# Reading the interface between a minibinder and an AbiEii/AbiGii toxin

The surface covered by this binder is built from helices and neighbouring loops, where hydrophobic side chains mingle with polar and charged ones. It belongs to a Lysinibacillus nucleotidyl transferase of the AbiEii/AbiGii toxin family.

Target sequence: MGNKSSISMNVFDQIMNVAQENDAHVDELVSRYIQERFIYRLSVSSYQDQFWVRGDSLLVALTNGFIKQPQEISLTAKPIAQKISMMKHAFQEICGIELLEDGVVFLGSEIEISLKKDMIHLKIPATLSHISTYIIVTIRFTEIIPLAPKTIVFQSLLETTSPVLVTASAEFALAEQFVEMYQYPTLETTIKAFYDVFAVLKTQKIEGRVLQQCIIEMFDCQRLILERNHPLFMKQLADQTVAFVEIIKQVQRFFRPVYEVLLNEDEFFKRWDCEYQIWQ

Starting binder, a 65-residue helical minibinder: SEEEVEERVQEIINGIAYVVENMGLFDERDAEELFESEFIEEFFGLSPEESKLYRKKFSEYLKSL

The predicted pose of the binder on its target:
């Protein structure tokens, strides 16, 4: 009991030191640390092969800090794990994994769980030293369970053991963004999506054939039909000095060749070179 | 509806804030240029009602920087 309090205060002090050294906000680093420690518990749990990191959480891991740490942990799960009671039980077991040296306590008995828009939302209370807070975990169920999975080491904030998980690929994450942009061509999440895709393009080598296959599978699963002249991918933009226009143009430059080979039922064998920002 | 307009505009503002605040690819000066250009309104096809609210919220965001 006293050792937990002392260890937790020491961890908080280490986070404060990292914040000072990097001119970062302490509360943001605490949130990042608590998310990391939950992902670690998942990675050593008996549920490690039932949940895959997706969305913003995956993008942060792939881009090594190019993308801002999300407020939620985004997961995908197999359709057979859809019962809310089974989810709550699984996450209570994950929360129950004690790691005395990381200083975090997850209050598994106080998990709040709900279903919204075909996603499960969990609010999991957590403490670190004098801080009482919570993490949000979202779970999406898809029949397209990560194609071409990869093992990713999540960057540790402190000297704790880094989480190691099998996750979806960069190609899978980009395919999800392609499908989302295709379905919602104009507004709501589009600005964030352009930036997120741009960040992946700056940091990742992408296999065009793998990306194409991921998009085909997602279109088939969702019964979407690819149509010509989609404005988001085909609209010509004039040269402008506004920096955000250049982000949009680079994302279009990336997706347009993929979109065109999909329309023509061709195979796309080029590879994205993130250093030179071209398909080769 | 008024609620749909508010939600749509707020998501645009949140996206701009995300881009500005996620490091040096797009800074405060870039955000001011974007605002002056009216690019968002044209590219995303904002209605007059949406454009009015967008300009108000974007201006407020710029002042908060």
């Amino acid at each position: 009991m006293g050792n937990k309090s002392s260890i937790s205060m020491n961890v908080f002090d280490q986070i404060m030191n990292v914040a000072q050294e990097n001119d970062a906000h302490v509360d943001e680093l605490v949130s990042r640390y608590i998310q990391e420690r939950f992902i670690y518990r998942l990675s050593v749990s008996s549920y490690q092969d039932q949940f895959w990191v997706r969305g913003d959480s995956l993008l942060v891991a792939l881009t090594n800090g190019f993308i801002k740490q999300p407020q939620e942990i985004s997961l995908t799960a197999k359709p057979i794990a859809q019962k809310i009671s089974m989810m709550k039980h699984a996450f209570q077991e994950i929360c129950g994994i004690e790691l005395l040296e990381d200083g975090v306590v997850f209050l598994g008995s106080e998990i709040e769980i709900s279903l919204k828009k075909d996603m499960i939302h969990l609010k999991i209370p957590a403490t670190l030293s004098h801080i009482s807070t919570y993490i949000i975990v979202t779970i999406r169920f898809t029949e397209i369970i990560p194609l071409a999975p990869k093992t990713i080491v999540f960057q540790s904030l402190l000297e704790t053991t880094s989480p190691v998980l099998v996750t979806a690929s960069a190609e899978f994450a980009l395919a999800e963004q392609f499908v989302e942009m295709y379905q919602y061509p104009t507004l709501e999440t589009t600005i964030k999506a352009f930036y997120d895709v741009f960040a992946v393009l700056k940091t990742q080598k992408i296999e065009g054939r793998v990306l194409q296959q991921c998009i085909i599978e997602m279109f088939d699963c969702q019964r979407l039909i690819l149509e010509r002249n989609h404005p988001l991918f085909m609209k010509q933009l004039a040269d402008q000095t506004v920096a955000f226009v250049e982000i949009i143009k680079q994302v279009q430059r990336f997706f347009r060749p993929v979109y065109e080979v999909l329309l023509n039922e061709d195979e796309f064998f080029k590879r994205w070179d993130c250093e030179y920002q071209i398909w080769q | 509806s008024e609620e749909e307009v508010e939600e749509r505009v707020q998501e645009i503002i949140n996206g701009i804030a995300y881009v500005v605040e996620n490091m040096g690819l797009f800074d405060e000066r870039d955000a001011e240029e974007l605002f002056e250009s009216e690019f968002i309104e044209e590219f995303f096809g904002l209605s007059p009602e949406e454009s009015k609210l967008y300009r108000k919220k974007f201006s407020e965001y710029l002042k908060s920087l």

Every structure and binding outcome here is computed rather than measured. Each mutant is made from, and compared with, the template, meaning the best design so far.

## 1. E33W

How is binding affected by E33W?

Negatively, the prediction says. Glu33, in binder helix 2, only grazes target Thr241 and Val242, whereas tryptophan lies against Gln240, Val242 and Val245. Binder Asp30 gains contacts too, but binder Tyr18 loses its hydrogen bond to target Asp196, and binder Leu34 and Phe39 give up hydrophobic contacts. The large ring may make room at its neighbours' expense.

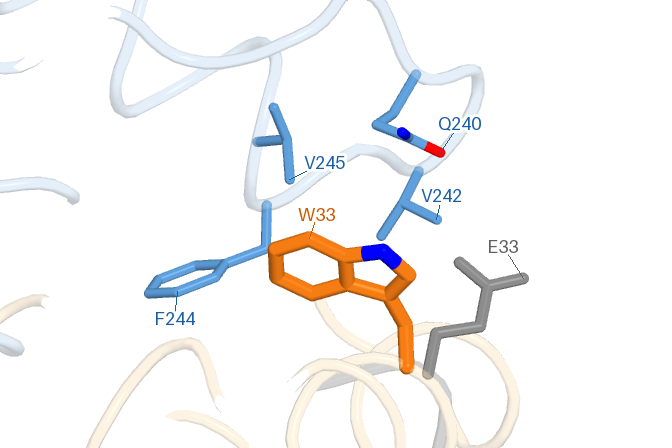
E33W near target Gln240, Val242, Phe244 and Val245, with the old binder laid onto the new pose; old side chains are gray, new ones orange and target residues blue. Only one of the repeated predictions is pictured each time, with dashes for its possible hydrogen bonds; a bond that most other predictions lack is treated as absent in the text.

## 2. I16Y

Would the I16Y mutant bind the target better or worse than the template?

Worse, as modelled. Ile16, in binder helix 1, just brushes target Ile191. With tyrosine, the binder cannot be placed reliably, so its contacts offer no explanation. A bulky ring with a polar tip may fit this hydrophobic spot poorly.

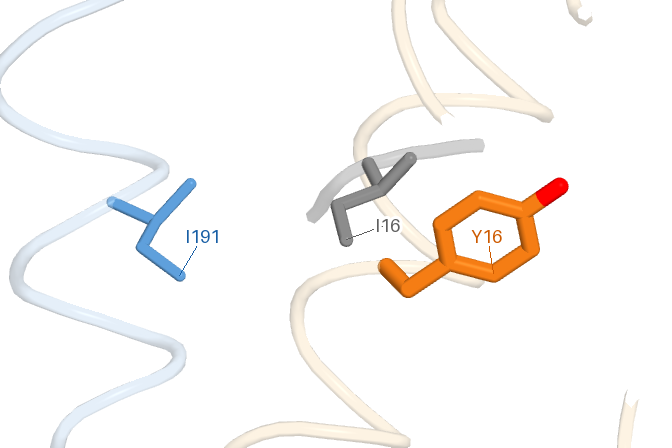
I16Y beside target Ile191.

## 3. F39M

What is the predicted effect of F39M on complex formation?

Complex formation is predicted to be disfavoured. Phe39, in binder helix 3, rests against target Leu237, Phe244, Val245 and Ile248. The methionine mutant has no dependable binding arrangement. Methionine is also hydrophobic, but its flexible chain may be costlier to hold in place.

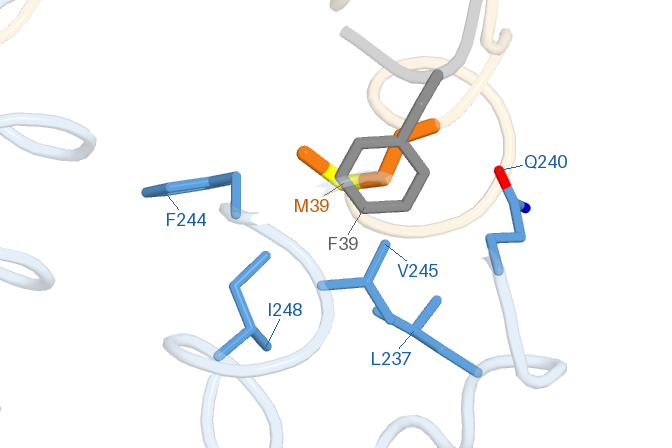
F39M with target Leu237, Gln240, Phe244, Val245 and Ile248.

## 4. I16L

Should I16L be avoided?

No, it greatly boosts predicted binding. Leucine settles against target Ile191, which isoleucine hardly reaches. Binder Val19 gains target Phe244, and binder Glu33 hydrogen-bonds to target Thr241, although binder Leu25 loses its aromatic partners. Leucine branches farther from the backbone, which probably improves both its reach and its fit in a helix. This mutant becomes the template.

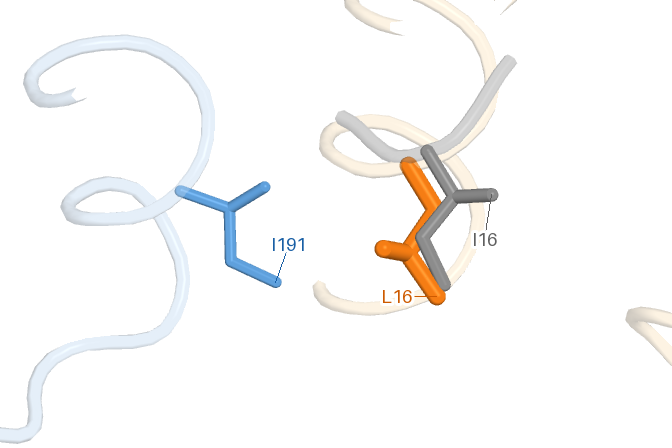
I16L beside target Ile191.

## 5. E33V

What does E33V do to binding?

Not much, by prediction. Valine keeps the contact with target Val242 but cannot make glutamate's hydrogen bond to Thr241, suggesting that this bond contributes little. The template retains Glu33.

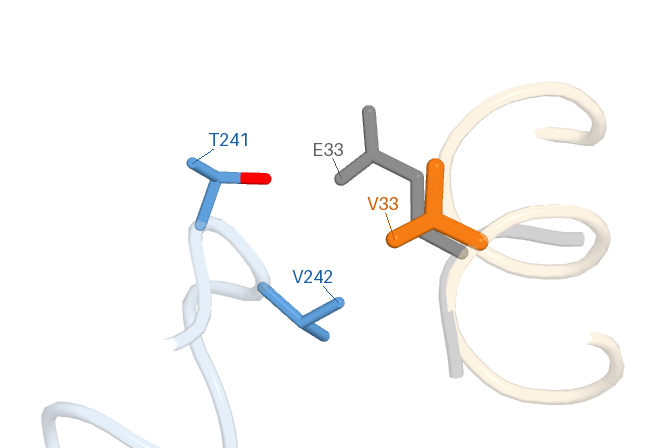
E33V with target Thr241 and Val242.

## 6. F39I

Would F39I bind better or worse than the template?

Far better, in the model. Isoleucine keeps target Val245 and adds Gln240, while giving up phenylalanine's contacts with Leu237, Phe244 and Ile248. The binder shifts: its Arg8 trades a salt bridge with target Glu188 for contact with Leu187, and its Glu11 hydrogen-bonds to the Leu187 backbone. A compact, fairly rigid side chain may let the whole binder seat better. The template now carries I16L+F39I.

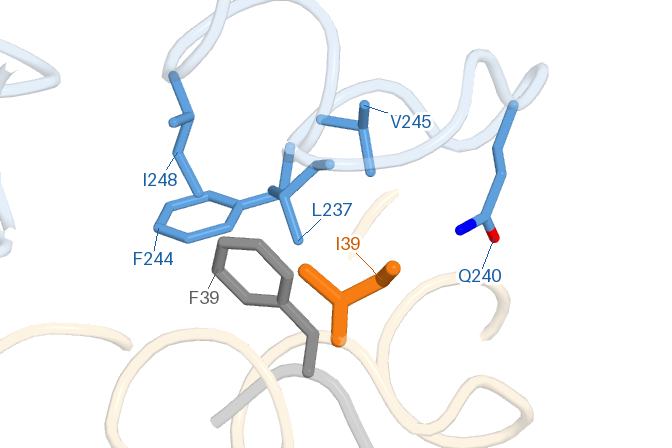
F39I with target Leu237, Gln240, Phe244, Val245 and Ile248.

## 7. D30Y

What outcome is expected for complex formation with D30Y?

It is predicted to be strongly disfavoured. Asp30, in binder helix 2, sits against target Ala243. Tyrosine leaves the binder's position uncertain. Crowding by the ring is plausible, but no reliable contacts confirm it.

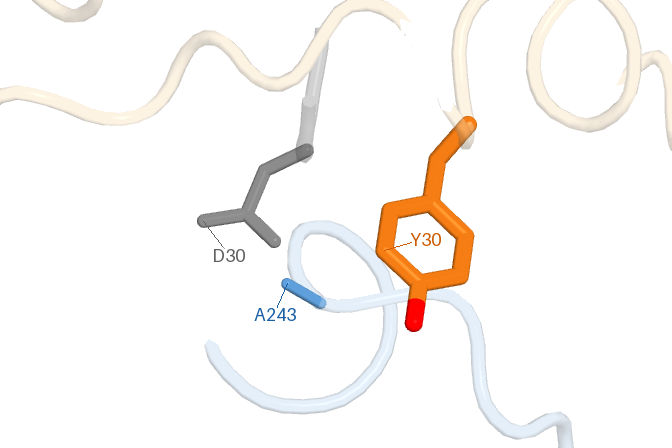
D30Y near target Ala243, with the mutant laid onto the earlier design's pose.

## 8. F44I

Is F44I a change to avoid?

Yes, predicted binding drops sharply. Phe44, in binder helix 3, nestles against target Leu187, Thr190 and Ile191, while isoleucine only skims Thr186 and Ile191. Binder Arg8 and Glu11 also lose hold of target Leu187. The broad, nonpolar ring seems to fill a space that isoleucine cannot.

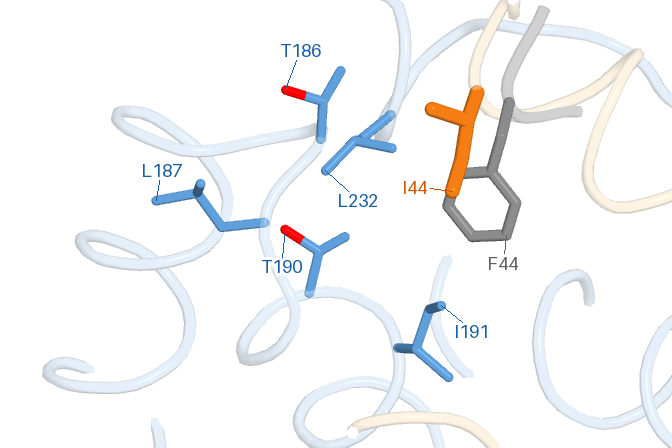
F44I with target Thr186, Leu187, Thr190, Ile191 and Leu232.

## 9. L25W

How is binding affected by L25W?

Very negatively, as computed. In this template, Leu25 in the binder's first loop meets target Phe66, Tyr195, Phe198 and Ala199. Tryptophan keeps the aromatic partners but swaps Ala199 for Ile247, which binder Phe26 loses. Binder Asn22 also leaves target Ile67. Despite new contacts from binder Glu21 and Met23, the larger ring probably disturbs the loop's fit.

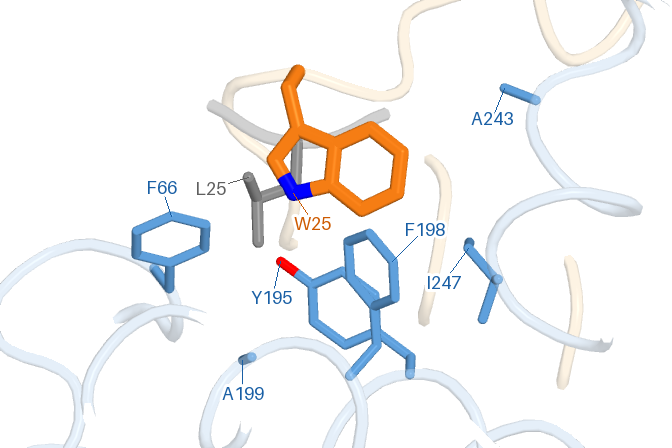
L25W with target Phe66, Tyr195, Phe198, Ala199, Ala243 and Ile247.

## 10. E11R

Would the E11R mutant bind better or worse than the template?

Much worse, the model indicates. Glu11, in binder helix 1, lies along target Thr186, Leu187 and Glu188 and hydrogen-bonds to the Leu187 backbone. Arginine forms a salt bridge with Glu188 but abandons the other partners, and binder Arg8 and Asn14 lose contacts too. Pairing opposite charges apparently cannot replace glutamate's hold, perhaps because a carboxylate can accept a backbone hydrogen bond that arginine cannot.

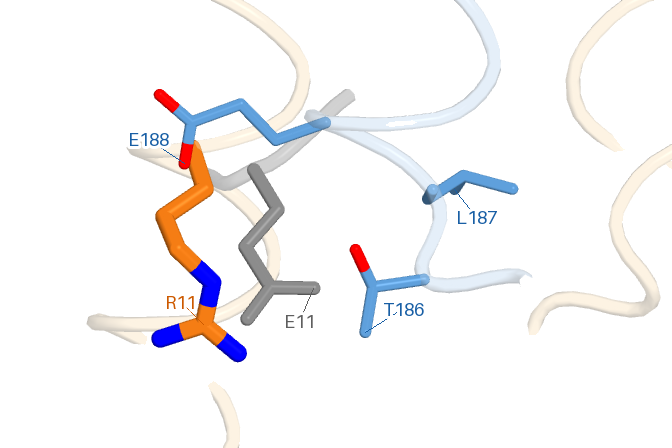
E11R with target Thr186, Leu187 and Glu188.

## 11. F44H

What is predicted for complex formation with F44H?

It is expected to be heavily disfavoured. The binder takes a different pose, with histidine hydrogen-bonding to target Tyr195 in place of phenylalanine's contacts with Leu187, Thr190 and Ile191. A smaller, polar ring probably suits that largely hydrophobic patch poorly.

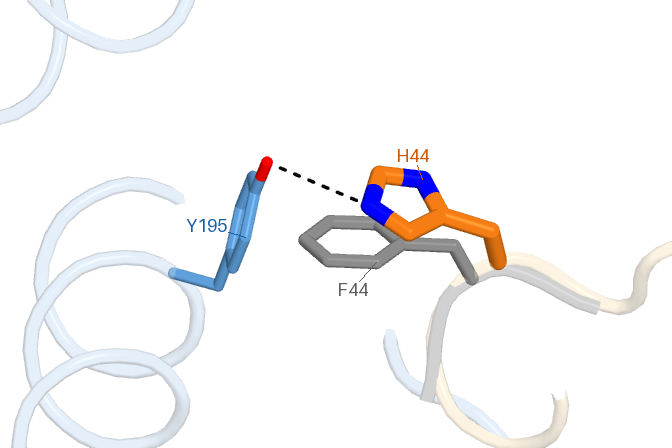
F44H near target Tyr195, with the old binder laid onto the new pose.

## 12. L16I

Should L16I be avoided?

Yes, modelled binding falls steeply. Leu16 now touches target Ile191 and Phe244, whereas the restored isoleucine scarcely reaches Ile191. Binder Tyr18 loses its packing against target Asp196, and binder Asn22 loses Ile67 and its hydrogen bond to the Lys68 backbone. Leucine's predicted advantage thus holds with either phenylalanine or isoleucine at binder position 39.

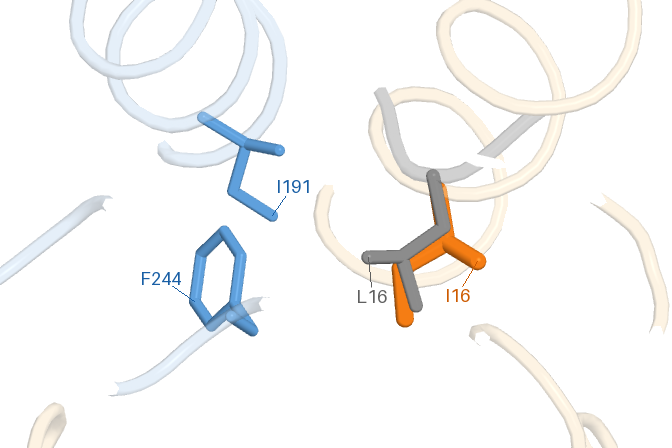
L16I with target Ile191 and Phe244.

## 13. R8W

How does binding respond to R8W?

It is predicted to suffer greatly. At this position in binder helix 1, both arginine and tryptophan lean on target Leu187. Binder Phe44 loses target Thr190, while binder Asn22 gains a backbone hydrogen bond to target Tyr195. These modest differences do not explain so large a decline.

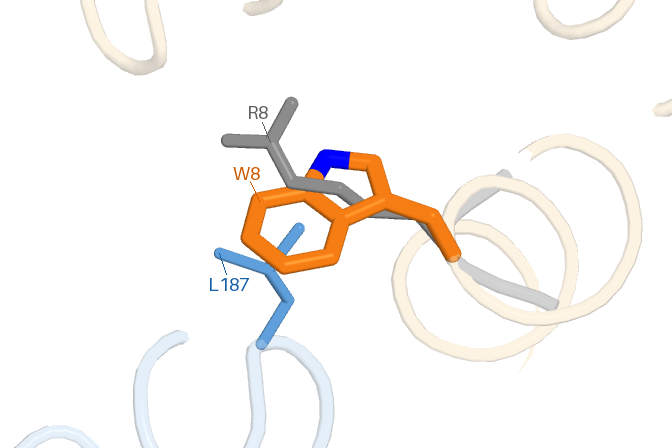
R8W beside target Leu187.

## 14. L16V

Would L16V bind better or worse than the template?

Far worse, by prediction. Valine loses target Phe244 and makes only glancing contact with Ile191. Binder Tyr18 gains target Tyr195, but binder Glu11 loses its packing against Leu187. Like isoleucine, valine branches next to the backbone and seems to lack leucine's reach.

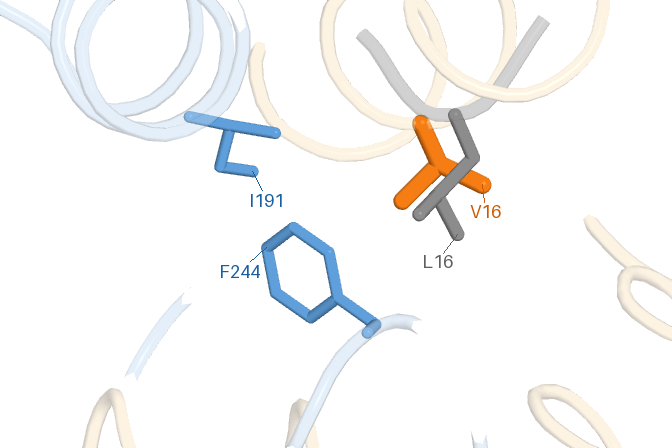
L16V with target Ile191 and Phe244.

## 15. N22V

What outcome is expected for complex formation with N22V?

It is predicted to be strongly disfavoured. Asn22, in the binder's first loop, touches target Ile67, Lys68 and Tyr195 and hydrogen-bonds to the Lys68 backbone. Valine holds no lasting contact, and the binder shifts, with its Tyr18, Leu25 and Phe26 each losing a partner. The small polar amide probably anchors this loop.

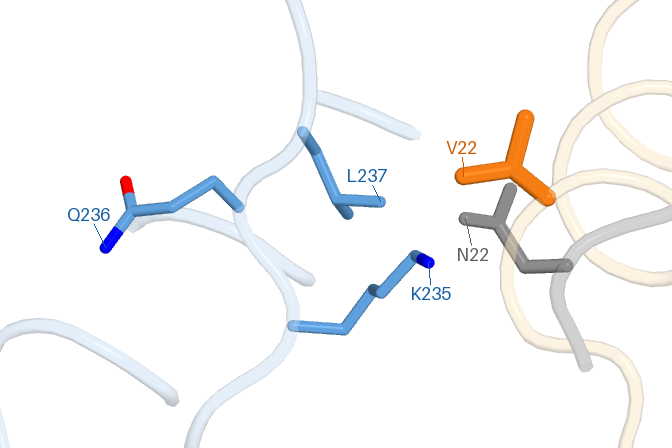
N22V with target Lys235, Gln236 and Leu237, the old binder laid onto the new pose.

## 16. N22Y

Is N22Y a change to avoid?

Yes, computed binding drops a long way. Tyrosine merely brushes target Lys68, without asparagine's hydrogen bond or other contacts. Binder Met23, Phe26 and Ile39 gain partners, while Glu11, Ile12 and Tyr18 in its first helix lose some. Tyrosine's hydroxyl likely sits too far out to stand in for the amide.

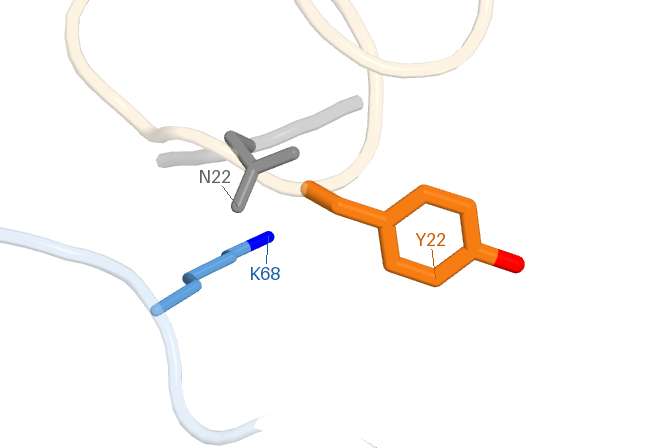
N22Y near target Lys68, with the old binder laid onto the new pose.

## 17. F44Y

How is binding affected by F44Y?

Very negatively, in the prediction. Tyrosine leaves phenylalanine's site at target Leu187, Thr190 and Ile191, instead touching and hydrogen-bonding to Tyr195. The binder shifts, and its Arg8 and Glu11 lose target Leu187. As with histidine, a polar group seems to draw the ring away from the hydrophobic patch.

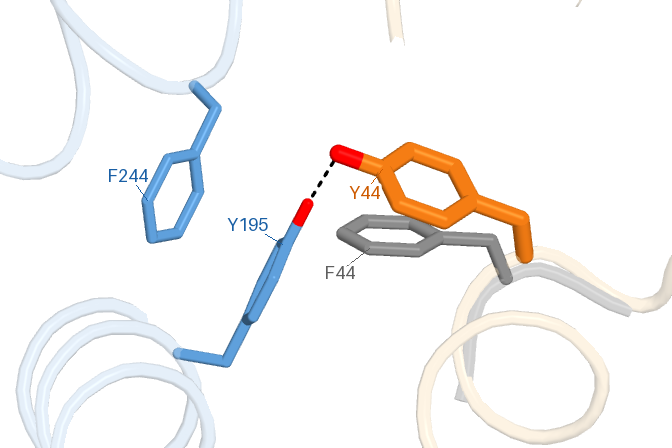
F44Y with target Tyr195 and Phe244, the old binder laid onto the new pose.

## What this target wants from a binder

The best design overall is I16L+F39I, with a confidently modelled interface and far better predicted binding than the starting binder.

Final sequence: SEEEVEERVQEIINGLAYVVENMGLFDERDAEELFESEIIEEFFGLSPEESKLYRKKFSEYLKSL

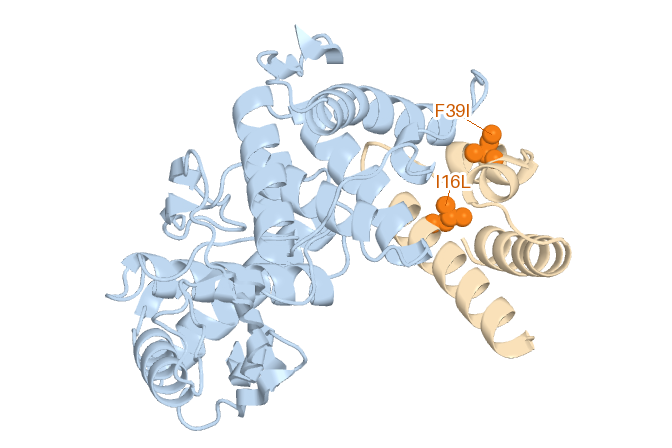
The whole final complex, with the target pale blue, the binder pale orange and the side chains that differ from the start as orange spheres.

The predictions favour hydrophobic side chains of particular shapes: binder Leu16 against target Ile191 and Phe244, Leu25 against Phe66, Tyr195 and Phe198, Ile39 beside Val245, and Phe44 against Leu187 and Ile191. Binder Phe26, Leu34 and Phe43 extend this hydrophobic face, although they were never varied.

Around it, the predictions favour binder Glu11 and Asn22, which hydrogen-bond to the target backbone at Leu187 and Lys68. Arg8 and Asp30 are also worth keeping, for less clear reasons, while position 33 tolerates glutamate or valine.

The predictions disfavour large aromatics at binder positions 8, 16, 22, 25, 30 and 33, isoleucine or valine at 16, valine at 22, methionine at 39, charge reversal at 11, and isoleucine or polar rings at 44. A new salt bridge or hydrogen bond is a poor trade when it unseats the surrounding interface.